# A nanobody interface on a Cyperoideae NADH dehydrogenase

A binder at this site had to cover a chemically mixed surface. Aliphatic and aromatic side chains lay among acidic and basic ones, across a helical face, neighbouring strands and a polar loop. The problem was to bury nonpolar surface while accommodating charges of both signs. The target was an NADH dehydrogenase from Cyperoideae, possibly a single domain of it, and the binder was a 115-residue nanobody (VHH).

Target sequence: MAWRGNLSKGIKELRFLFCQTSPASSQTRDFVIKNYADLKTKNPKLPILIRECSGVEPQIWARYDMGVERCVRLDGLTAEQINAKLEEMAKAG

Starting nanobody: QVQLVESGGGLVQAGGSLRLSCAASGFSDDAEIHAWYRQAPGKEREWVAAIFTDTGVTKYADSVKGRFTISRDNAKNTVYLQMNSLKPEDTAVYYCYVIDDGDYWGQGTQVTVSA

A model of the two together, with the target as the first chain:
């Protein structure tokens, strides 16, 4: 996935929020487990923060230049759809 | 200084079992997610299993489900991978990995499964 190496060109910080146990966060947990290492390897200086909170709805936050932030809600998405949303966030920067 | 040390690798015949250990040290907080990856010669690293440290929820790759069991000893901050019914395809260097805002890898332990 060529776009993954370009995350840090636009995005200054990523945060994944999700619940450790809820079914609503299951696909987000799967995405993080399977993809975090690749994202960090390709973007070693990009902070990718994992925030597990009881009862939180799954979501990604991206911080861009000038303090601009964007939130994408992940509820109901498959891990593949979450990957597509992250690609969209990477291109928005 | 954060360190992850894998142990328990070795040579085993197909159908056999091994138990890998990953001892974590130098963390100021508990790690959020412990995982095992493996890398066979000429292949990319692939995810094998993970455990969420606070709830004990486990996840497995389809290729190992039912044969491998990840577990954690909270008192020792040590994660284990019990590998049963080993196949030659399981031959790889196995790496411990921790997800905790940073990116922490162990040095790896070789597992070789002979026919």
């Amino acid at each position: 996935m060529a776009w993954r190496g370009n995350l840090s060109k636009g995005i200054k910080e990523l945060r994944f929020l999700f619940c450790q146990t809820s079914p609503a966060s299951s696909q987000t947990r799967d995405f993080v487990i399977k993809n975090y290492a690749d994202l960090k390897t390709k973007n070693p200086k990009l902070p990718i923060l994992i925030r597990e909170c009881s009862g939180v709805e799954p979501q990604i936050w991206a911080r861009y230049d000038m303090g601009v932030e964007r939130c994408v809600r992940l509820d109901g998405l498959t891990a593949e759809q979450i990957n597509a949303k992250l690609e969209e966030m990477a291109k928005a920067g | 200084q954060v360190q992850l040390v894998e142990s328990g690798g070795g040579l085993v015949q197909a159908g056999g079992s091994l138990r890998l250990s990953c001892a974590a040290s130098g963390f100021s907080d508990d790690a959020e997610i412990h995982a095992w990856y493996r890398q066979a010669p000429g292949k990319e690293r692939e995810w094998v299993a993970a455990i969420f440290t606070d709830t004990g929820v486990t996840k497995y790759a389809d290729s190992v489900k039912g044969r491998f069991t990840i577990s954690r000893d909270n008192a020792k901050n040590t994660v284990y991978l019990q590998m049963n019914s080993l196949k030659p395809e399981d031959t790889a260097v196995y790496y411990c990995y921790v997800i905790d805002d940073g990116d922490y890898w162990g040095q790896g332990t070789q597992v070789t499964v002979s026919a």

All structures were computed, and each change in binding reflects a prediction model's assessment of the interface rather than a measurement. A script chose the edits, and each step was made on and compared with the best design so far, called the template. Residues are numbered sequentially along each chain, not by an antibody scheme. Edits always refer to the binder, and target residues are identified as such.

## The CDR3 backbone and the CDR2 loop

In step 1, G102F was predicted to weaken binding. The CDR3 glycine had made a backbone hydrogen bond to target Y36, whereas the phenylalanine variant could not be placed reliably. Glycine permits backbone conformations that other residues disfavor, so the loop may have needed that freedom or lacked room for a ring. The starting design remained the template.

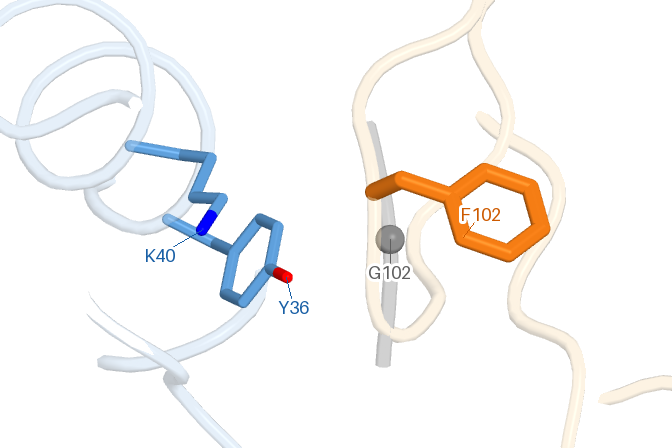
G102F is shown with target Y36 and K40, with the old side chain in gray, the new one in orange and target residues in blue. Here and below, any dashes link polar atoms that lie close in one sampled model; the text follows the consensus of the predictions, so the two can differ.

Step 2 introduced F52V in CDR2, and predicted binding was much weaker. The phenylalanine had rested against target F18, R29, I33 and E52. No dependable binding geometry emerged with valine, which was probably too short to span those residues. The edit was discarded.

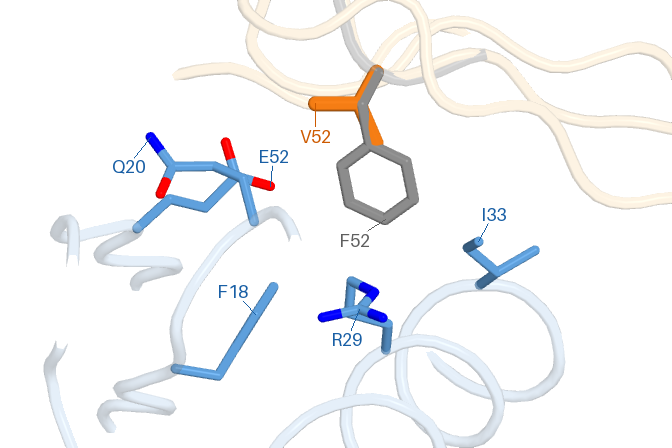
F52V is laid onto the earlier design's pose, with target F18, Q20, R29, I33 and E52.

D54S, in step 3, was predicted to strengthen binding and was carried forward. The CDR2 aspartate had contacted and hydrogen-bonded to target Q20, but it also lay near the like-charged target E52. Serine only grazed both, while binder D103 gained contact with target Y36. Relief of charge repulsion plausibly outweighed the lost hydrogen bond.

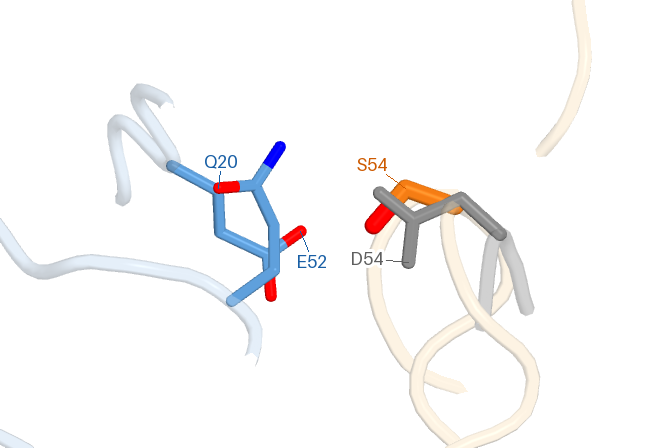
D54S is shown with target Q20 and E52.

Step 4 tested T55I, which gave weaker predicted binding and was not kept. Both threonine and isoleucine lay against target Q20 and T21, so the contacts did not explain the difference. A hydroxyl may simply have suited this polar loop better than a larger hydrocarbon group.

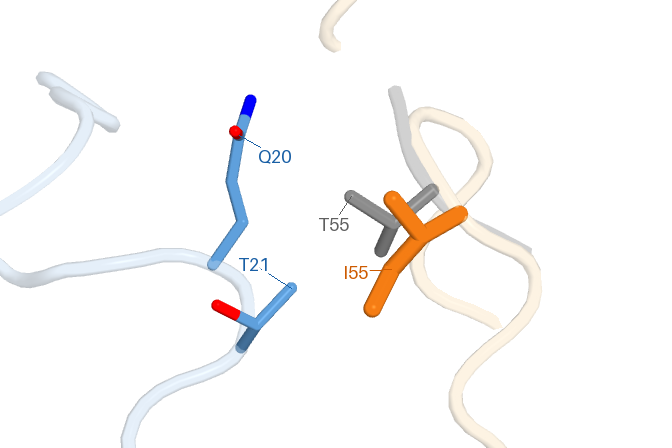
T55I is shown with target Q20 and T21.

With F52N in step 5, predicted binding fell sharply, and phenylalanine was retained. The ring's contacts around target F18, R29 and I33 gave way to an uncertain pose. Since a small polar residue and a small nonpolar one had fared alike, the position appeared to need a broad side chain such as an aromatic ring.

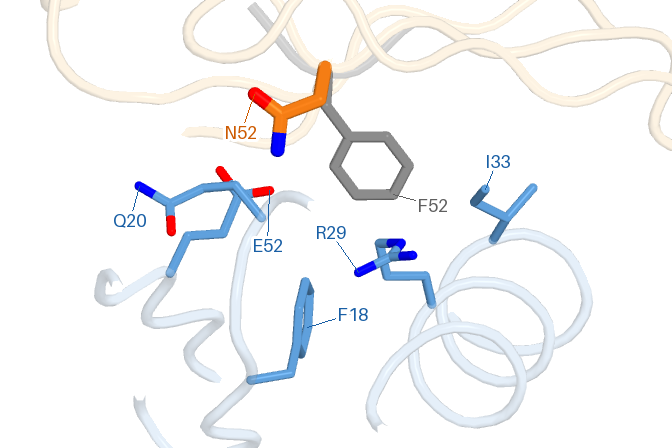
F52N is laid onto the earlier design's pose, with target F18, Q20, R29, I33 and E52.

## CDR1 against the target strand

In step 6, E32I was predicted to strengthen binding greatly and entered the template. The CDR1 glutamate had been close to target E52, another pairing of negative charges. Isoleucine instead packed against target I50. The edit probably helped in two ways, removing repulsion and adding a hydrophobic contact, although their shares could not be separated.

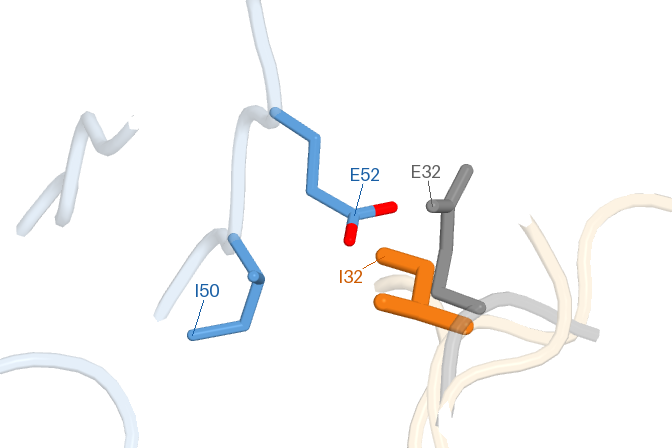
E32I is shown with target I50 and E52.

## The helical face

Step 7 combined F52Y and K59R in CDR2. Predicted binding was stronger, and both were kept. Tyrosine preserved the ring's packing on target F18, R29 and I33 and added a hydrogen bond to the backbone of target R29. Like lysine, arginine formed a salt bridge with target D30, touched target I33 and lay near the positive target R29, though it packed less against target D30. Neither edit was tested alone, so the gain belonged to the pair.

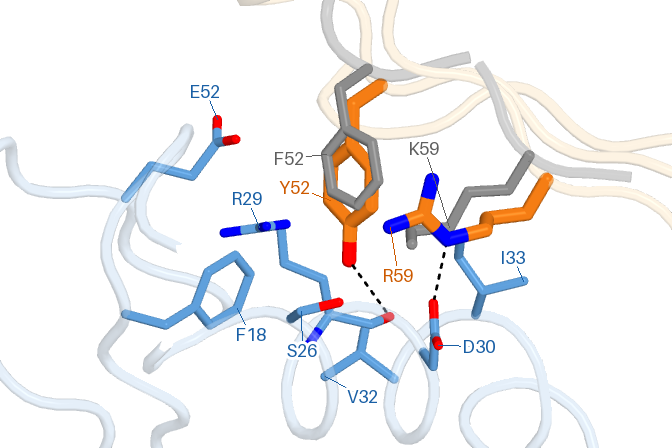
F52Y and K59R are shown with target F18, S26, R29, D30, V32, I33 and E52.

Y97K, in step 8, was predicted to weaken binding severely and was rejected. The CDR3 tyrosine had covered target A37, and the lysine variant had no well-defined position on the target. A flexible, charged chain was probably a poor substitute for a flat ring over this small nonpolar residue.

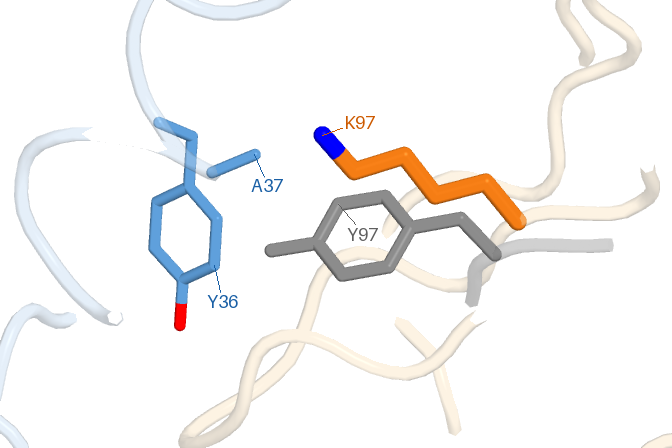
Y97K is shown with target Y36 and A37.

Step 9 made R59N, and predicted binding was far weaker. Asparagine still touched target I33 and escaped the like-charge proximity to target R29, but it offered target D30 only a hydrogen bond in place of a salt bridge. The charge pair was therefore likely worth more than the nearby repulsion cost. Arginine stayed.

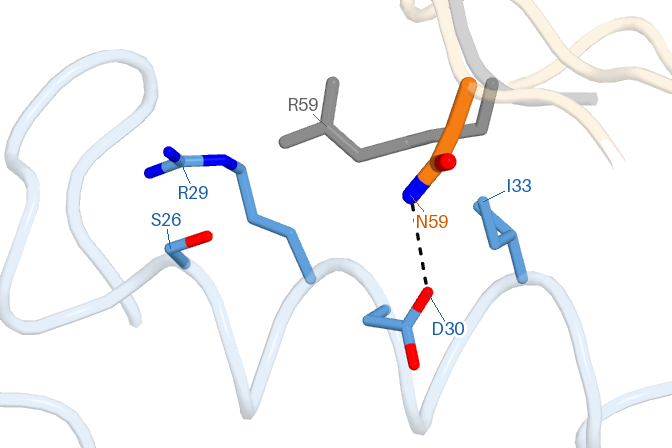
R59N is shown with target S26, R29, D30 and I33.

## CDR3 beside target Y36 and K40

In step 10, D103V caused a large drop in predicted binding and was discarded. Aspartate had lain against target Y36 and K40. Valine kept both contacts and also reached target A37, so broader contact was not enough. The negative charge may have been useful beside the lysine, although no salt bridge was modelled there.

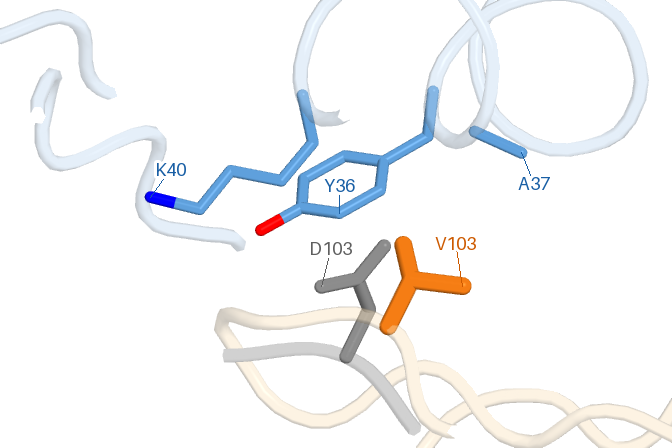
D103V is shown with target Y36, A37 and K40.

G102Y, in step 11, was predicted to weaken binding substantially, and glycine was retained. Both residues made only glancing contact with target Y36. Binder D100 gained a backbone hydrogen bond to that target residue, while binder D103 lost its packing against it. Together with G102F, this suggested that a ring here disturbed the loop's arrangement.

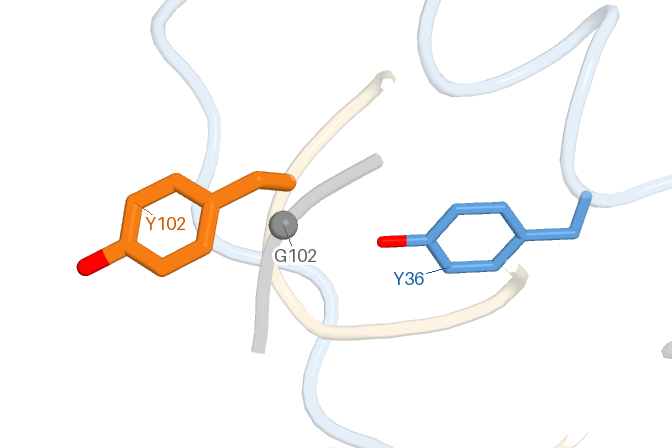
G102Y is shown with target Y36.

Step 12 introduced D103Y, for which predicted binding was much weaker. The aspartate's contacts with target Y36 and K40 had no clear counterpart, because the variant's placement was uncertain. Tyrosine shared the loss of charge with valine and added considerable bulk. The template was unchanged.

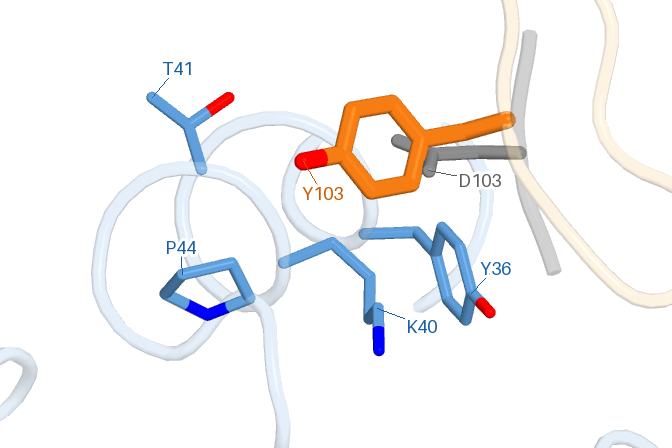
D103Y is shown with target Y36, K40, T41 and P44.

## The CDR1 and CDR2 margins

In step 13, I32V was predicted to weaken binding and was not adopted. Valine still met target I50, and binder Y97 gained contact with target Y36. Both side chains were uncharged, so the comparison suggested that isoleucine's extra carbon improved the fit, beyond any benefit from removing the original glutamate.

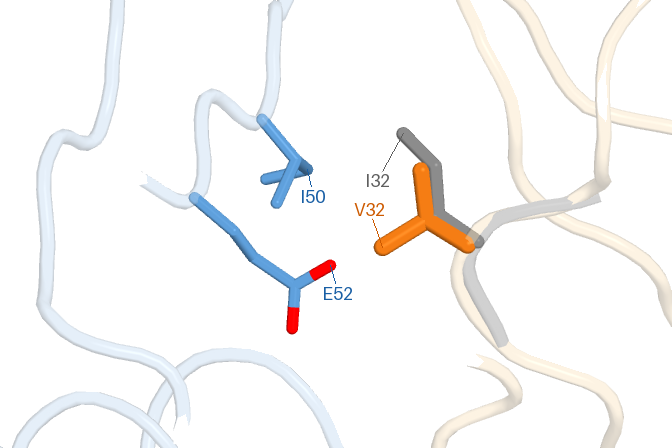
I32V is shown with target I50 and E52.

Step 14 tested V57L in CDR2, which gave stronger predicted binding and became part of the template. Valine had made no consistent target contact, and leucine only brushed target R29. Binder R59, however, was no longer close to that like-charged residue. The benefit may have been indirect, since so light a contact explained little by itself.

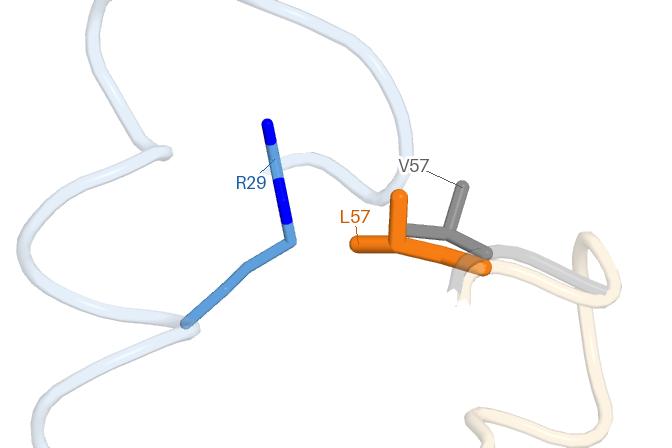
V57L is shown with target R29.

## Side chain and backbone at binder position 103

With D103W in step 15, predicted binding declined steeply, and the edit was dropped. Tryptophan contacted target Y36 and K40 as aspartate had, but the framework residue W105 of the binder lost contact with target A37. The large ring may have displaced its neighbour as well as removing the charge.

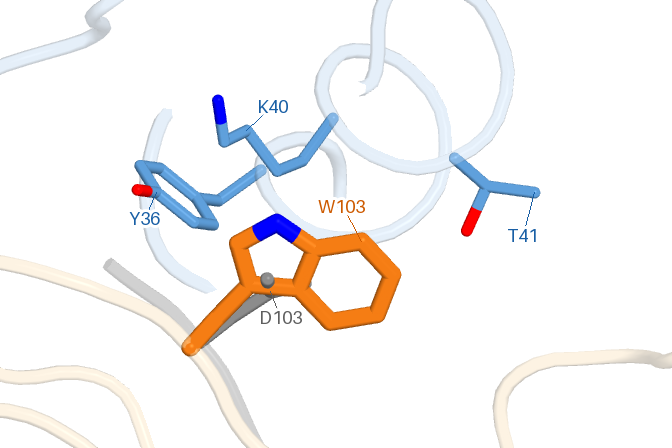
D103W is shown with target Y36, K40 and T41.

D103P, in step 16, was predicted to weaken binding greatly and was set aside. Proline kept contact with target K40 but not target Y36. Binder D101 also lost its packing on target L49 and its salt bridge with target R51, suggesting that the constrained backbone had shifted CDR3. Valine, tyrosine, tryptophan and proline differed widely in shape, but all lacked the aspartate's charge, a plausible common cause.

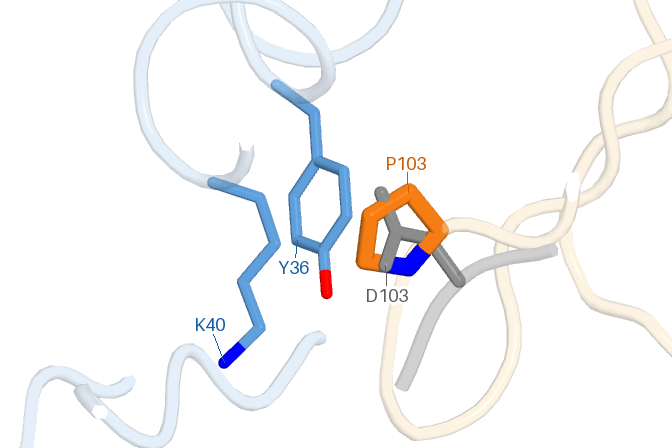
D103P is shown with target Y36 and K40.

## CDR2 and the surface around target I33

Step 17 made S54G, and predicted binding was far weaker, so serine stayed. In this template, the serine hydrogen-bonded to target E52, whereas glycine merely skimmed target Q20. Binder T55 gained contact with target T21, and binder R59 again approached target R29. Across aspartate, serine and glycine, the position appeared to favor a neutral hydrogen-bond donor over either an acid or no side chain.

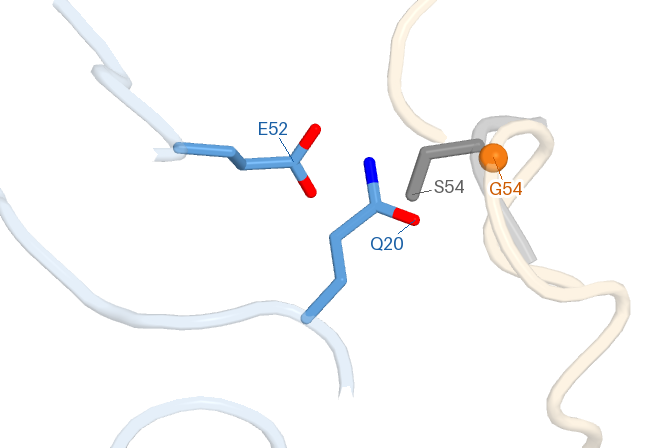
S54G is shown with target Q20 and E52.

In step 18, A50L brought a large loss of predicted binding and was not kept. The CDR2 alanine had sat directly against target I33, and the leucine variant could not be positioned with confidence. There was probably room for a methyl group but not for a branched chain.

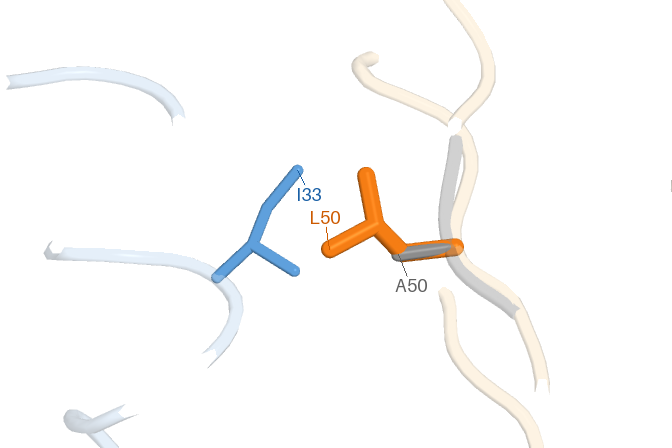
A50L is laid onto the earlier design's pose, with target I33.

Step 19 paired I33W in CDR1 with R59Y, and predicted binding was much weaker. Binder I33 had only lightly touched target V32 and I33, whereas tryptophan packed against both and against target Y36 and I50. Tyrosine 59 kept contact with target I33 but lost the salt bridge to target D30.

Elsewhere, binder A50 lost contact with target I33, and binder Y52 exchanged its hydrogen bond to the target R29 backbone for one to target E52. Binder S54 lost its own bond to that glutamate. The missing salt bridge echoed R59N, but crowding by tryptophan was also possible, and neither edit could be blamed alone. Both were discarded.

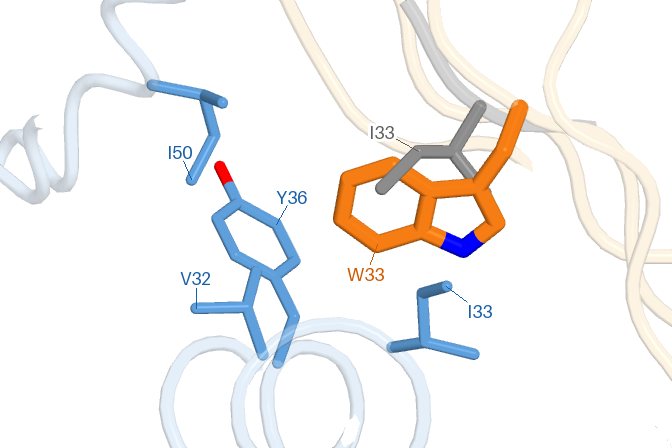
I33W is shown with target V32, I33, Y36 and I50.

## The assembled interface

The best design was the template from step 14, carrying E32I, F52Y, D54S, V57L and K59R. Its interface was modelled with confidence, and its predicted binding was much stronger than that of the starting nanobody.

Final nanobody: QVQLVESGGGLVQAGGSLRLSCAASGFSDDAIIHAWYRQAPGKEREWVAAIYTSTGLTRYADSVKGRFTISRDNAKNTVYLQMNSLKPEDTAVYYCYVIDDGDYWGQGTQVTVSA

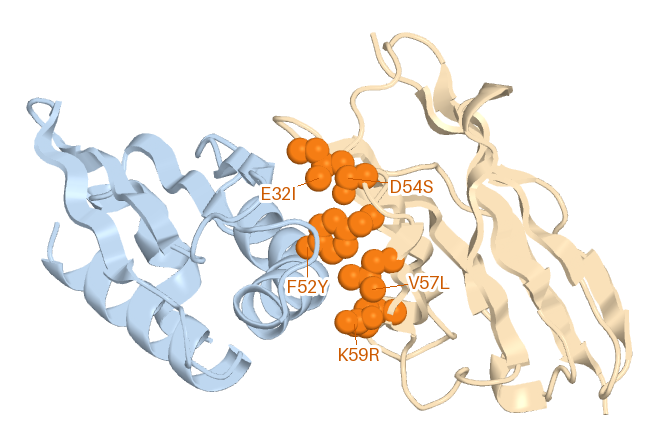
The whole final complex is shown with the target in pale blue, the binder in pale orange and the side chains that differ from the start as orange spheres.

The predictions favored close nonpolar packing on the target helix. Target I33 was covered by binder W47, A50, Y52 and R59, with position 50 best left small and position 52 aromatic. Target A37 was covered by binder Y37, Y97 and W105, and target Y36 by binder I99 and D103. Of these, binder Y37, W47, I99 and W105 were never edited, so their preferences remained untested.

Around this packing, the predictions favored specific partners. Binder position 32 preferred isoleucine against target I50, and position 54 a small neutral donor facing target E52. Position 59 called for a long positive side chain opposite target D30, with leucine at 57 and threonine at 55 nearby. In CDR3, the favored arrangement kept binder G102, held binder D103 beside target K40 and preserved the salt bridge from binder D101 to target R51.

The features to avoid, on these predictions, were acidic side chains near target E52, added bulk at binder positions 50 and 102, loss of the rings at 52 and 97, and loss of charge at 59 or 103.